A minibinder against Trafficking protein particle complex subunit 2-like

The surface this binder covers on Trafficking protein particle complex subunit 2-like, from Sternorrhyncha, is mostly helical, aromatic toward one end and acidic toward the other, with strands alongside. The 74-residue binder lies across it with an N-terminal loop and two helices. All structures and outcomes here are computed, and none has been checked by experiment.

Target sequence: MANRYYFVMVGREDNPLYQRGFSCKEANDNENKYYYEFIAHASLDLLDEQVWQTDHMYLKTIDKFNDMMVSAFVTPTGVKFLMVHDSKNEEGIKKFFTSVYELFIKYSLNPFYKINTPINSTYFDSKVNFLGRKFLTGN

Starting binder: QSFPSFDSMTAEEFREFLEQYAEERVREMREKRAGRLSEEELRELRRELNERYMRLIEYVIKQYEEYKEEQEEQ

Backbone model:
């Protein structure tokens, strides 16, 4: 059974930095991404409330809408990772977030990357895709 | 039908769907805080949430409209 995953990275001012779907090869997935994008960004009103209640970066599920859940991970610099999904795979999502965080740290050390701006790197995208196959879809 | 199908929706229909979602969400967030915030703070929260959702809906709808136009051109 293929679950749906939509990953979003959001900057410190709730600005979009990166987005990528996994299992978006199903019919109608291109039109559904706008719905997932809305859900992800809408969850920020709940994330803001929860982030200062804990020291943990991984916040688990912070929001639900219909059959979709939002899992969250907030970095110390205030970059937010969100996963819109219909899975029960919180452990895989946590591993995915942790691995993407490590990748993001390495990417952010690049002096040509302007902090808090969109990530336009095919290398970064390729690595995120590999991590999604490894921890989320198993392909 | 726990997941809506958007493939036949117009941008106007999708906007109405998102606006209804936002209205319910704002109501829920205000109700959750009703025992902790003053009336003035609750009015400010409603205004801030409505503005946030308005900007988000405009951003999403613009992308959806561009997608639909590209599909018609191909």
């Amino acid at each position: 059974m293929a679950n749906r995953y939509y990953f979003v990275m959001v900057g410190r001012e709730d600005n979009p930095l990166y987005q990528r779907g996994f299992s978006c090869k199903e019919a109608n997935d291109n039109e559904n991404k706008y719905y997932y994008e809305f859900i992800a960004h809408a969850s920020l009103d709940l994330l803001d409330e929860q982030v200062w209640q804990t020291d943990h970066m991984y916040l688990k599920t912070i929001d639900k809408f219909n059959d979709m859940m939002v899992s969250a991970f907030v970095t110390p610099t205030g970059v937010k990772f969100l996963m819109v999904h219909d899975s029960k795979n919180e452990e895989g999502i946590k591993k995915f977030f942790t691995s993407v965080y490590e990748l993001f740290i390495k990417y952010s050390l690049n002096p040509f990357y302007k902090i808090n701006t969109p990530i336009n790197s095919t290398y970064f995208d390729s690595k995120v895709n590999f991590l999604g196959r490894k921890f989320l879809t198993g392909n | 039908q726990s997941f809506p199908s958007f493939d036949s929706m117009t941008a106007e229909e999708f906007r109405e769907f998102l606006e209804q979602y936002a209205e319910e969400r704002v109501r829920e967030m205000r109700e959750k805080r009703a025992g902790r915030l003053s009336e003035e703070e609750l009015r400010e929260l409603r205004r801030e949430l409505n503005e946030r959702y308005m900007r988000l809906i405009e951003y999403v709808i613009k992308q959806y409209e561009e997608y639909k136009e590209e599909q018609e051109e191909q």

Each mutant is made from the best binder so far, the reference, and compared with it.

Relative to the starting design, R33K/L56K is predicted to strongly disfavor complex formation. In the reference, R33 on helix 1 forms a salt bridge with target E49, and L56 on helix 2 packs against target F38, H41 and A42. The mutant has no reliable pose. Lysine at 33 keeps the charge, whereas at 56 it puts one into a largely nonpolar contact, so I suspect L56K.

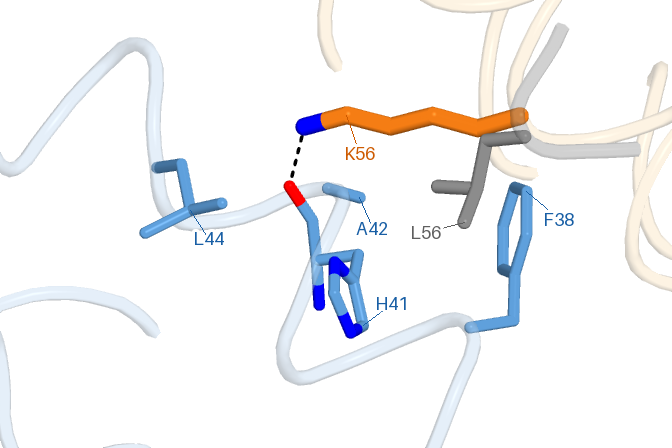
L56K beside target F38, H41, A42 and L44, with the old side chain gray, the new one orange and target residues blue. Dashes in these pictures mark polar contacts in a single prediction; a bond that most other predictions lack is treated as absent in the text.

What E66A does to predicted binding is essentially nothing. Neither side chain at this helix 2 position makes steady contact with the target, and losing the packing of binder I57 on target F38 carries no evident cost.

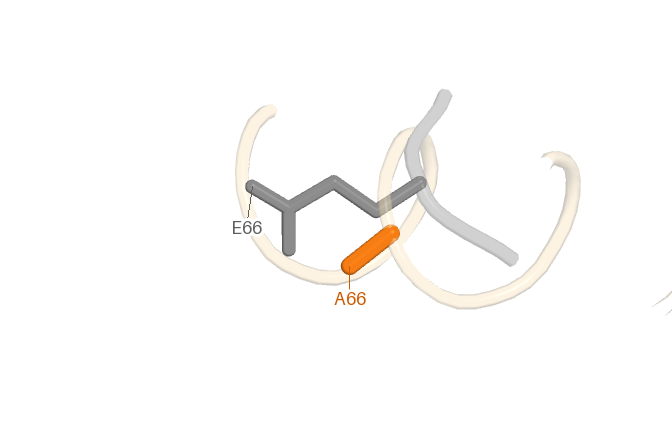
E66A, with no target residue near enough to draw.

Introducing F17Q/K68Y lowers the predicted affinity. F17 on helix 1 packs against target Y35, and K68 on helix 2 pairs with target E31. The edits remove an aromatic contact and a charge pair together, and without a trustworthy model of the complex I cannot apportion the damage.

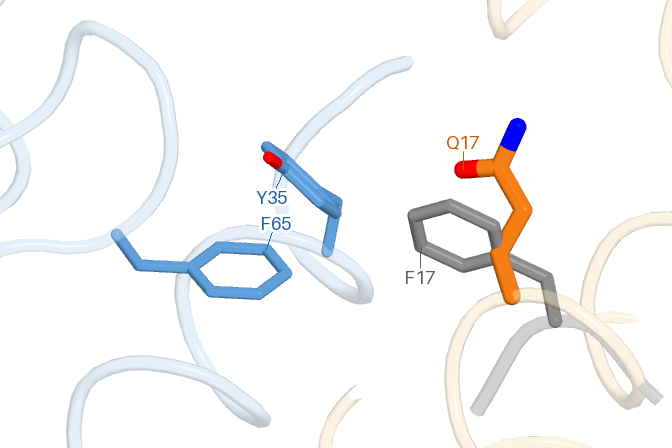
F17Q with target Y35 and F65.

S2H/M29N/V60L also seems to disfavor the complex. In the reference, S2 in the loop only grazes target D67, M29 on helix 1 lies against target D45 and L46, and V60 on helix 2 sits on target Y34 and F38. The mutant cannot be placed with confidence. Asparagine may be too short at 29, or leucine too bulky against the rings.

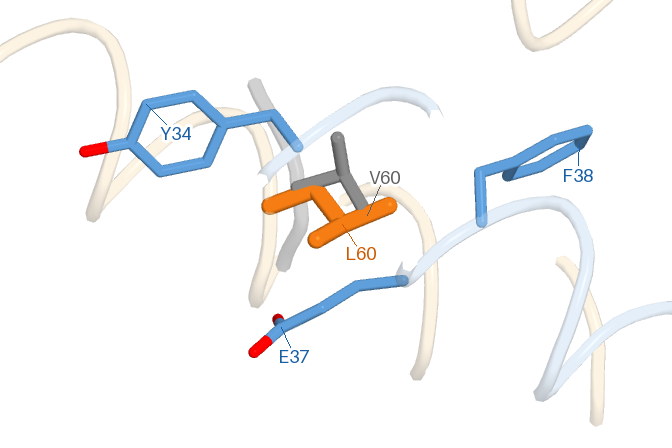
V60L with target Y34, E37 and F38.

The effect of Q1S on predicted binding is negligible. The N-terminal residue has no lasting hold on the target in either form. Some contacts lapse elsewhere, including the salt bridge from binder R52 to target D48, with no apparent penalty.

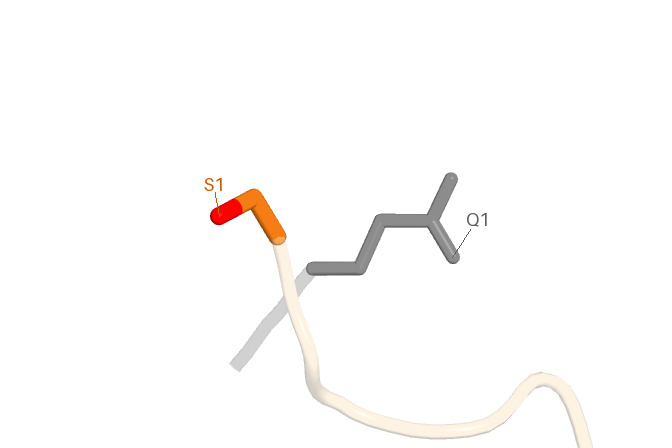
Q1S, with no target residue within drawing range.

Introducing F6Y/M29R/L45F raises the predicted affinity. In the loop, Y6 keeps the packing on target Y35 and also reaches target N32. R29 lies on target D45 and L46 as methionine did, but adds a salt bridge to D45. Binder position 45, on helix 2, stays off the target, although nearby binder L49 and R52 gain packing on target D45 and L44, respectively. Arginine suits this acidic patch, offering a long aliphatic stem and a positive tip, but its share of the gain is not isolated. This mutant becomes the reference.

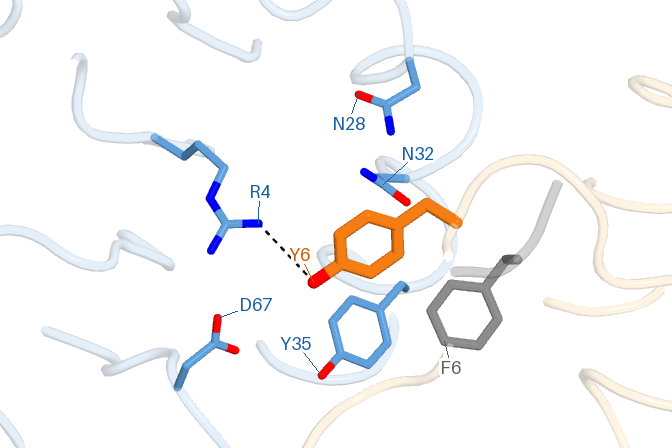
F6Y with target R4, N28, N32, Y35 and D67.

Against the new reference, S2D/L18N/Y53V is predicted to weigh heavily against complex formation. S2 has no steady partner, but L18 on helix 1 packs on target F38, and Y53 on helix 2 rests on target A42 while hydrogen bonding to its backbone and to target D45. No convincing pose emerges. Asparagine is a poor match for a phenyl ring, and valine has neither tyrosine's reach nor its hydroxyl, so either could be responsible.

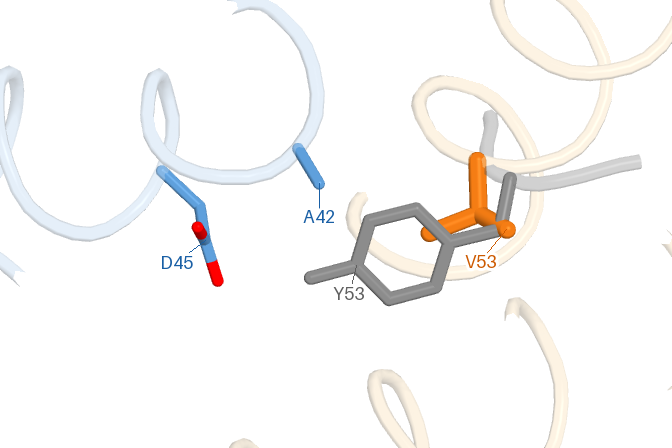
Y53V with target A42 and D45.

What L56M/Q63F/Y64H does to modelled binding is reduce it. Locally, helix 2 looks much the same: M56 keeps leucine's partners, target F38, H41 and A42, while F63 and H64 stay on target Y34 and F63 adds target E37. But the pose shifts. Binder F14 and F17 lose target Y35 and F65, respectively, and binder R52 approaches the like charge of target K80. The cost may lie in how the whole binder sits.

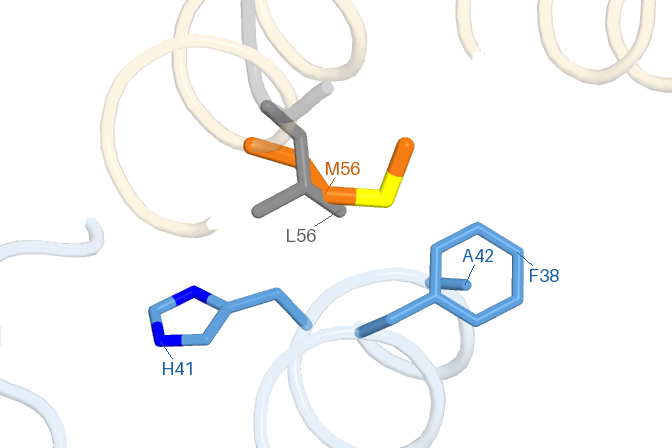
L56M with target F38, H41 and A42.

Introducing Q1S/F3M leaves the predicted affinity about where it is. Position 1 again stays clear of the target. M3, in the loop, keeps phenylalanine's contact with target Y35 and extends to target R4 and Y36, so a flexible hydrophobic chain can apparently stand in for the ring.

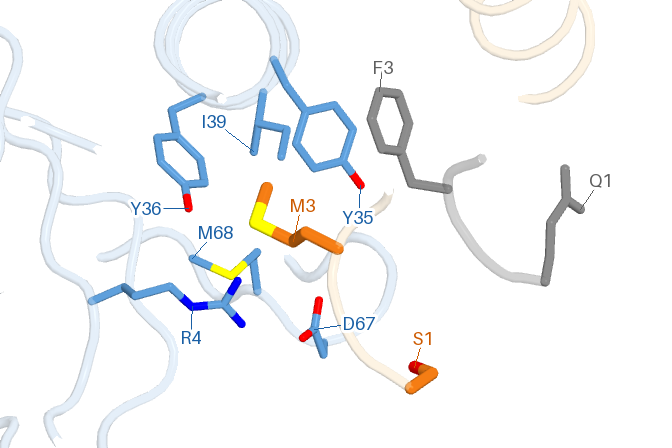
F3M/Q1S with target R4, Y35, Y36, I39, D67 and M68, the old binder overlaid on the new pose.

D7N seems to leave complex formation unaffected. The loop aspartate just brushes target E31, whereas asparagine packs against it, and binder Y67 regains a contact with target N30. Removing an acid beside an acid sounds helpful, but any repulsion at this edge is probably weak.

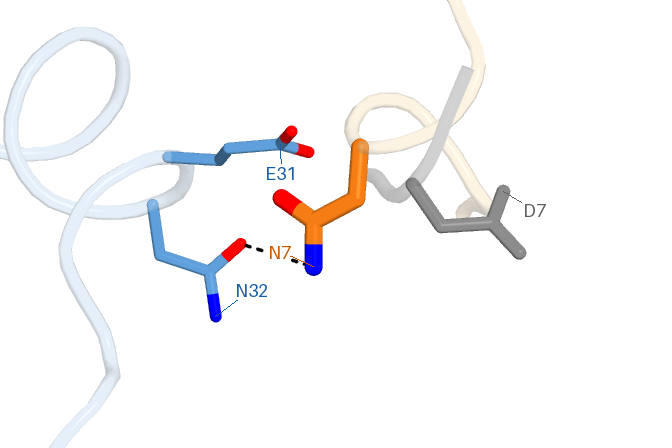
D7N with target E31 and N32.

The effect of F3L/F14I on predicted binding is a large reduction. F3 packs on target Y35, and F14 on helix 1 touches both target Y34 and Y35. With both rings replaced by smaller, branched chains, the binder finds no dependable pose. Since methionine is tolerated at 3, I lean toward F14I as the cause, though leucine need not behave like methionine.

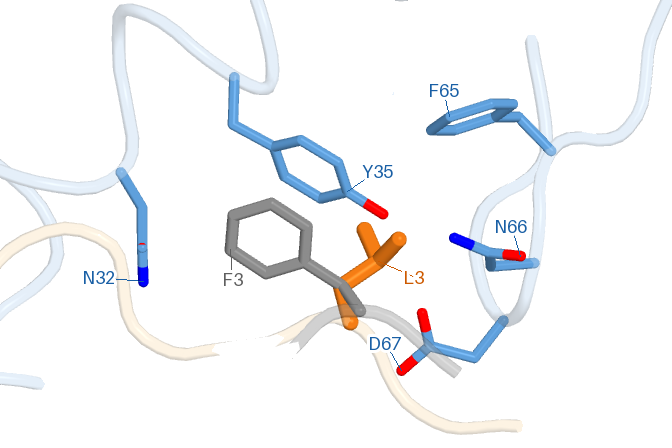
F3L with target N32, Y35, F65, N66 and D67, the mutant overlaid on the earlier design's pose.

Introducing Y64R decreases the predicted affinity. Arginine still packs on target Y34, and binder R29 even gains a salt bridge to target D63. However, binder F14 and F17 again lose target Y35 and F65, and binder R25 loses its hydrogen bond to the backbone of target A42. The tyrosine may help seat helix 1 as well as touching the target itself.

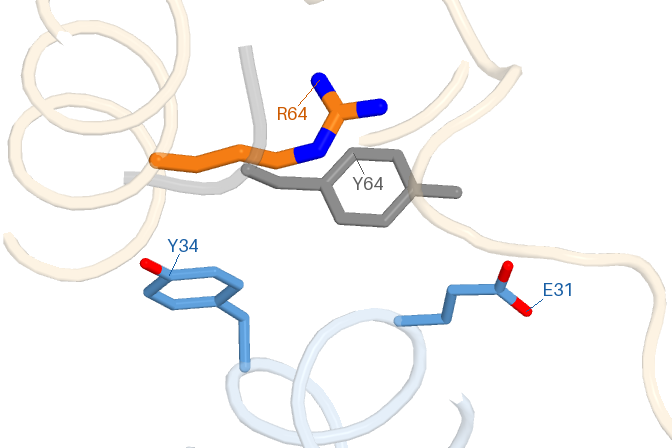
Y64R with target E31 and Y34.

F3S/Y64F seems to disfavor complex formation too. S3 still touches target Y35 and adds a hydrogen bond to it, though with far less nonpolar surface, and F64 stays on target Y34. Binder F14 loses target Y35, as it does with histidine or arginine at 64. That hints at a role for tyrosine beyond its ring, but S3 could equally account for the drop.

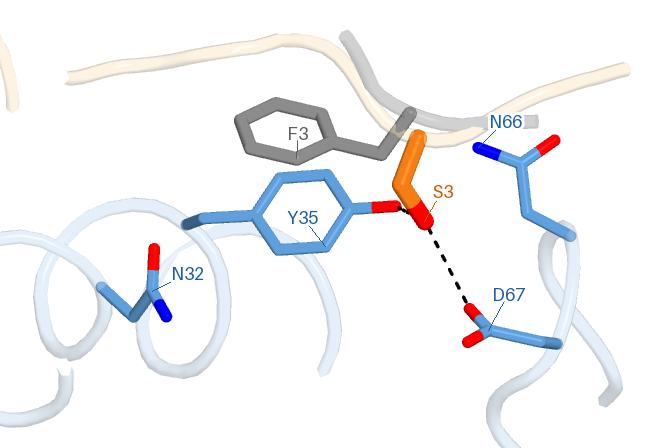
F3S with target N32, Y35, N66 and D67.

What Y6L does to predicted binding is improve it. Tyrosine lies on target N32 and Y35, while leucine gives up N32 and settles against target E31, Y34 and Y35. Binder F3 now also reaches target I39, F65 and M68. The smaller side chain probably lets the loop fit more closely, outweighing the lost links from binder R25 and Y53 to target D45 and from binder F17 to target F65. This mutant is the new reference.

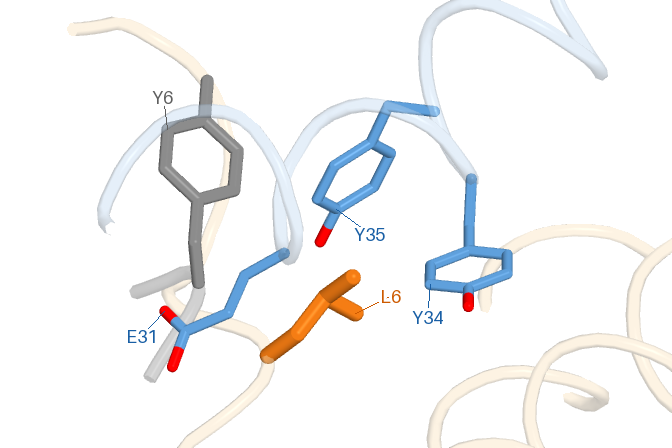
Y6L with target E31, Y34 and Y35, the old binder overlaid on the new pose.

Introducing E40A makes no real difference to the predicted affinity. Both side chains at this helix 2 position stay off the target. Binder R29 picks up a salt bridge to target E49, without a clear benefit.

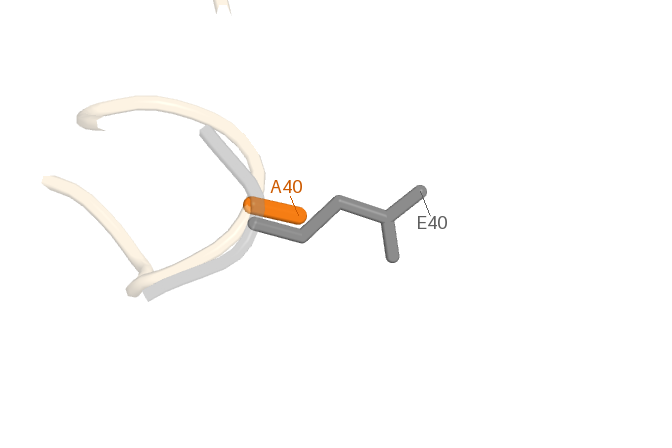
E40A, with no target residue close enough to show.

Relative to the reference, R33K/Y59W seems to favor complex formation. K33 keeps the salt bridge to target E49, and W59 on helix 2 packs on target E37 as tyrosine did, perhaps with more surface. Binder R25 and Y53 recover their links to target D45 and binder R29 pairs with target E49, although Y53 loses target F38 and its hydrogen bond to A42. Neither edit can be credited alone, but lysine is evidently acceptable at 33, which points to L56K as the earlier problem. Both edits are carried forward.

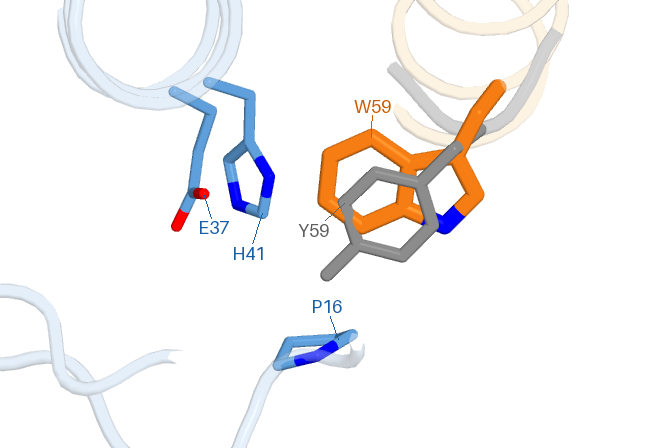
Y59W with target P16, E37 and H41.

The effect of R25Y on predicted binding is a steep decline. From helix 1, arginine forms salt bridges with target D45 and D63 and a hydrogen bond to the backbone of target A42. Tyrosine packs on A42 and hydrogen bonds to D63, but offers no charge, which is the likely reason for the loss. At the far end, binder L6 and Y67 also lose target E31.

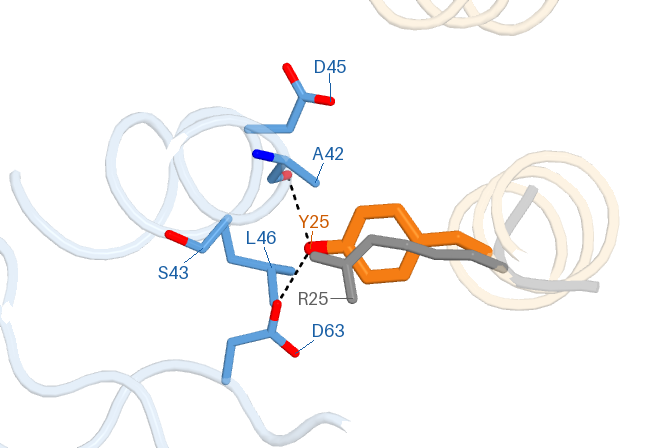
R25Y with target A42, S43, D45, L46 and D63.

The best design overall carries F6L/M29R/R33K/L45F/Y59W. It is predicted to bind far better than the starting design, with a confidently modelled interface.

Final binder: QSFPSLDSMTAEEFREFLEQYAEERVRERREKKAGRLSEEELREFRRELNERYMRLIEWVIKQYEEYKEEQEEQ

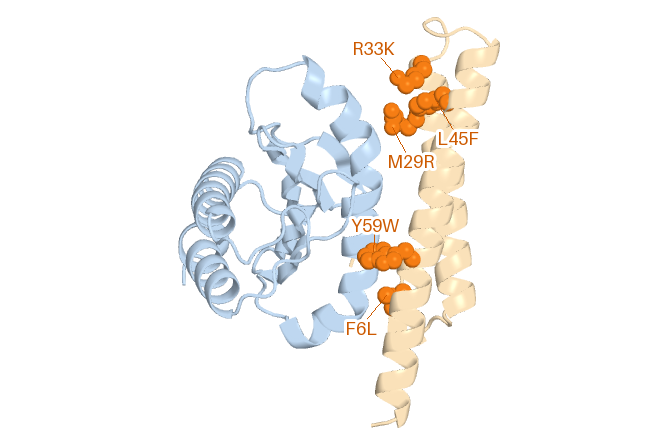
The final complex, with the target pale blue, the binder pale orange and side chains that differ from the start as orange spheres.

The predictions favor a binder that covers target Y34, Y35 and F38 with hydrophobic side chains. In the loop, that means leucine over tyrosine at 6, and phenylalanine or methionine at 3. On the helices, binder F14, F17, L18, Y21, L56, V60 and Y64 supply the packing, with W59 against target E37, though of these only Y64 is tested alone. The acidic patch of target D45, D48, E49 and D63 calls for long, positive side chains: arginine at binder 25 most clearly, supported by R29, R52 and lysine or arginine at 33, with binder Y53 hydrogen bonding to D45.

The models argue against removing the charge at binder 25 or replacing the tyrosine at 64 and, less directly, against a charge at 56 or smaller or more polar residues at 14, 17, 18 and 53. The edits tried at binder 1, 7, 40 and 66 make little predicted difference.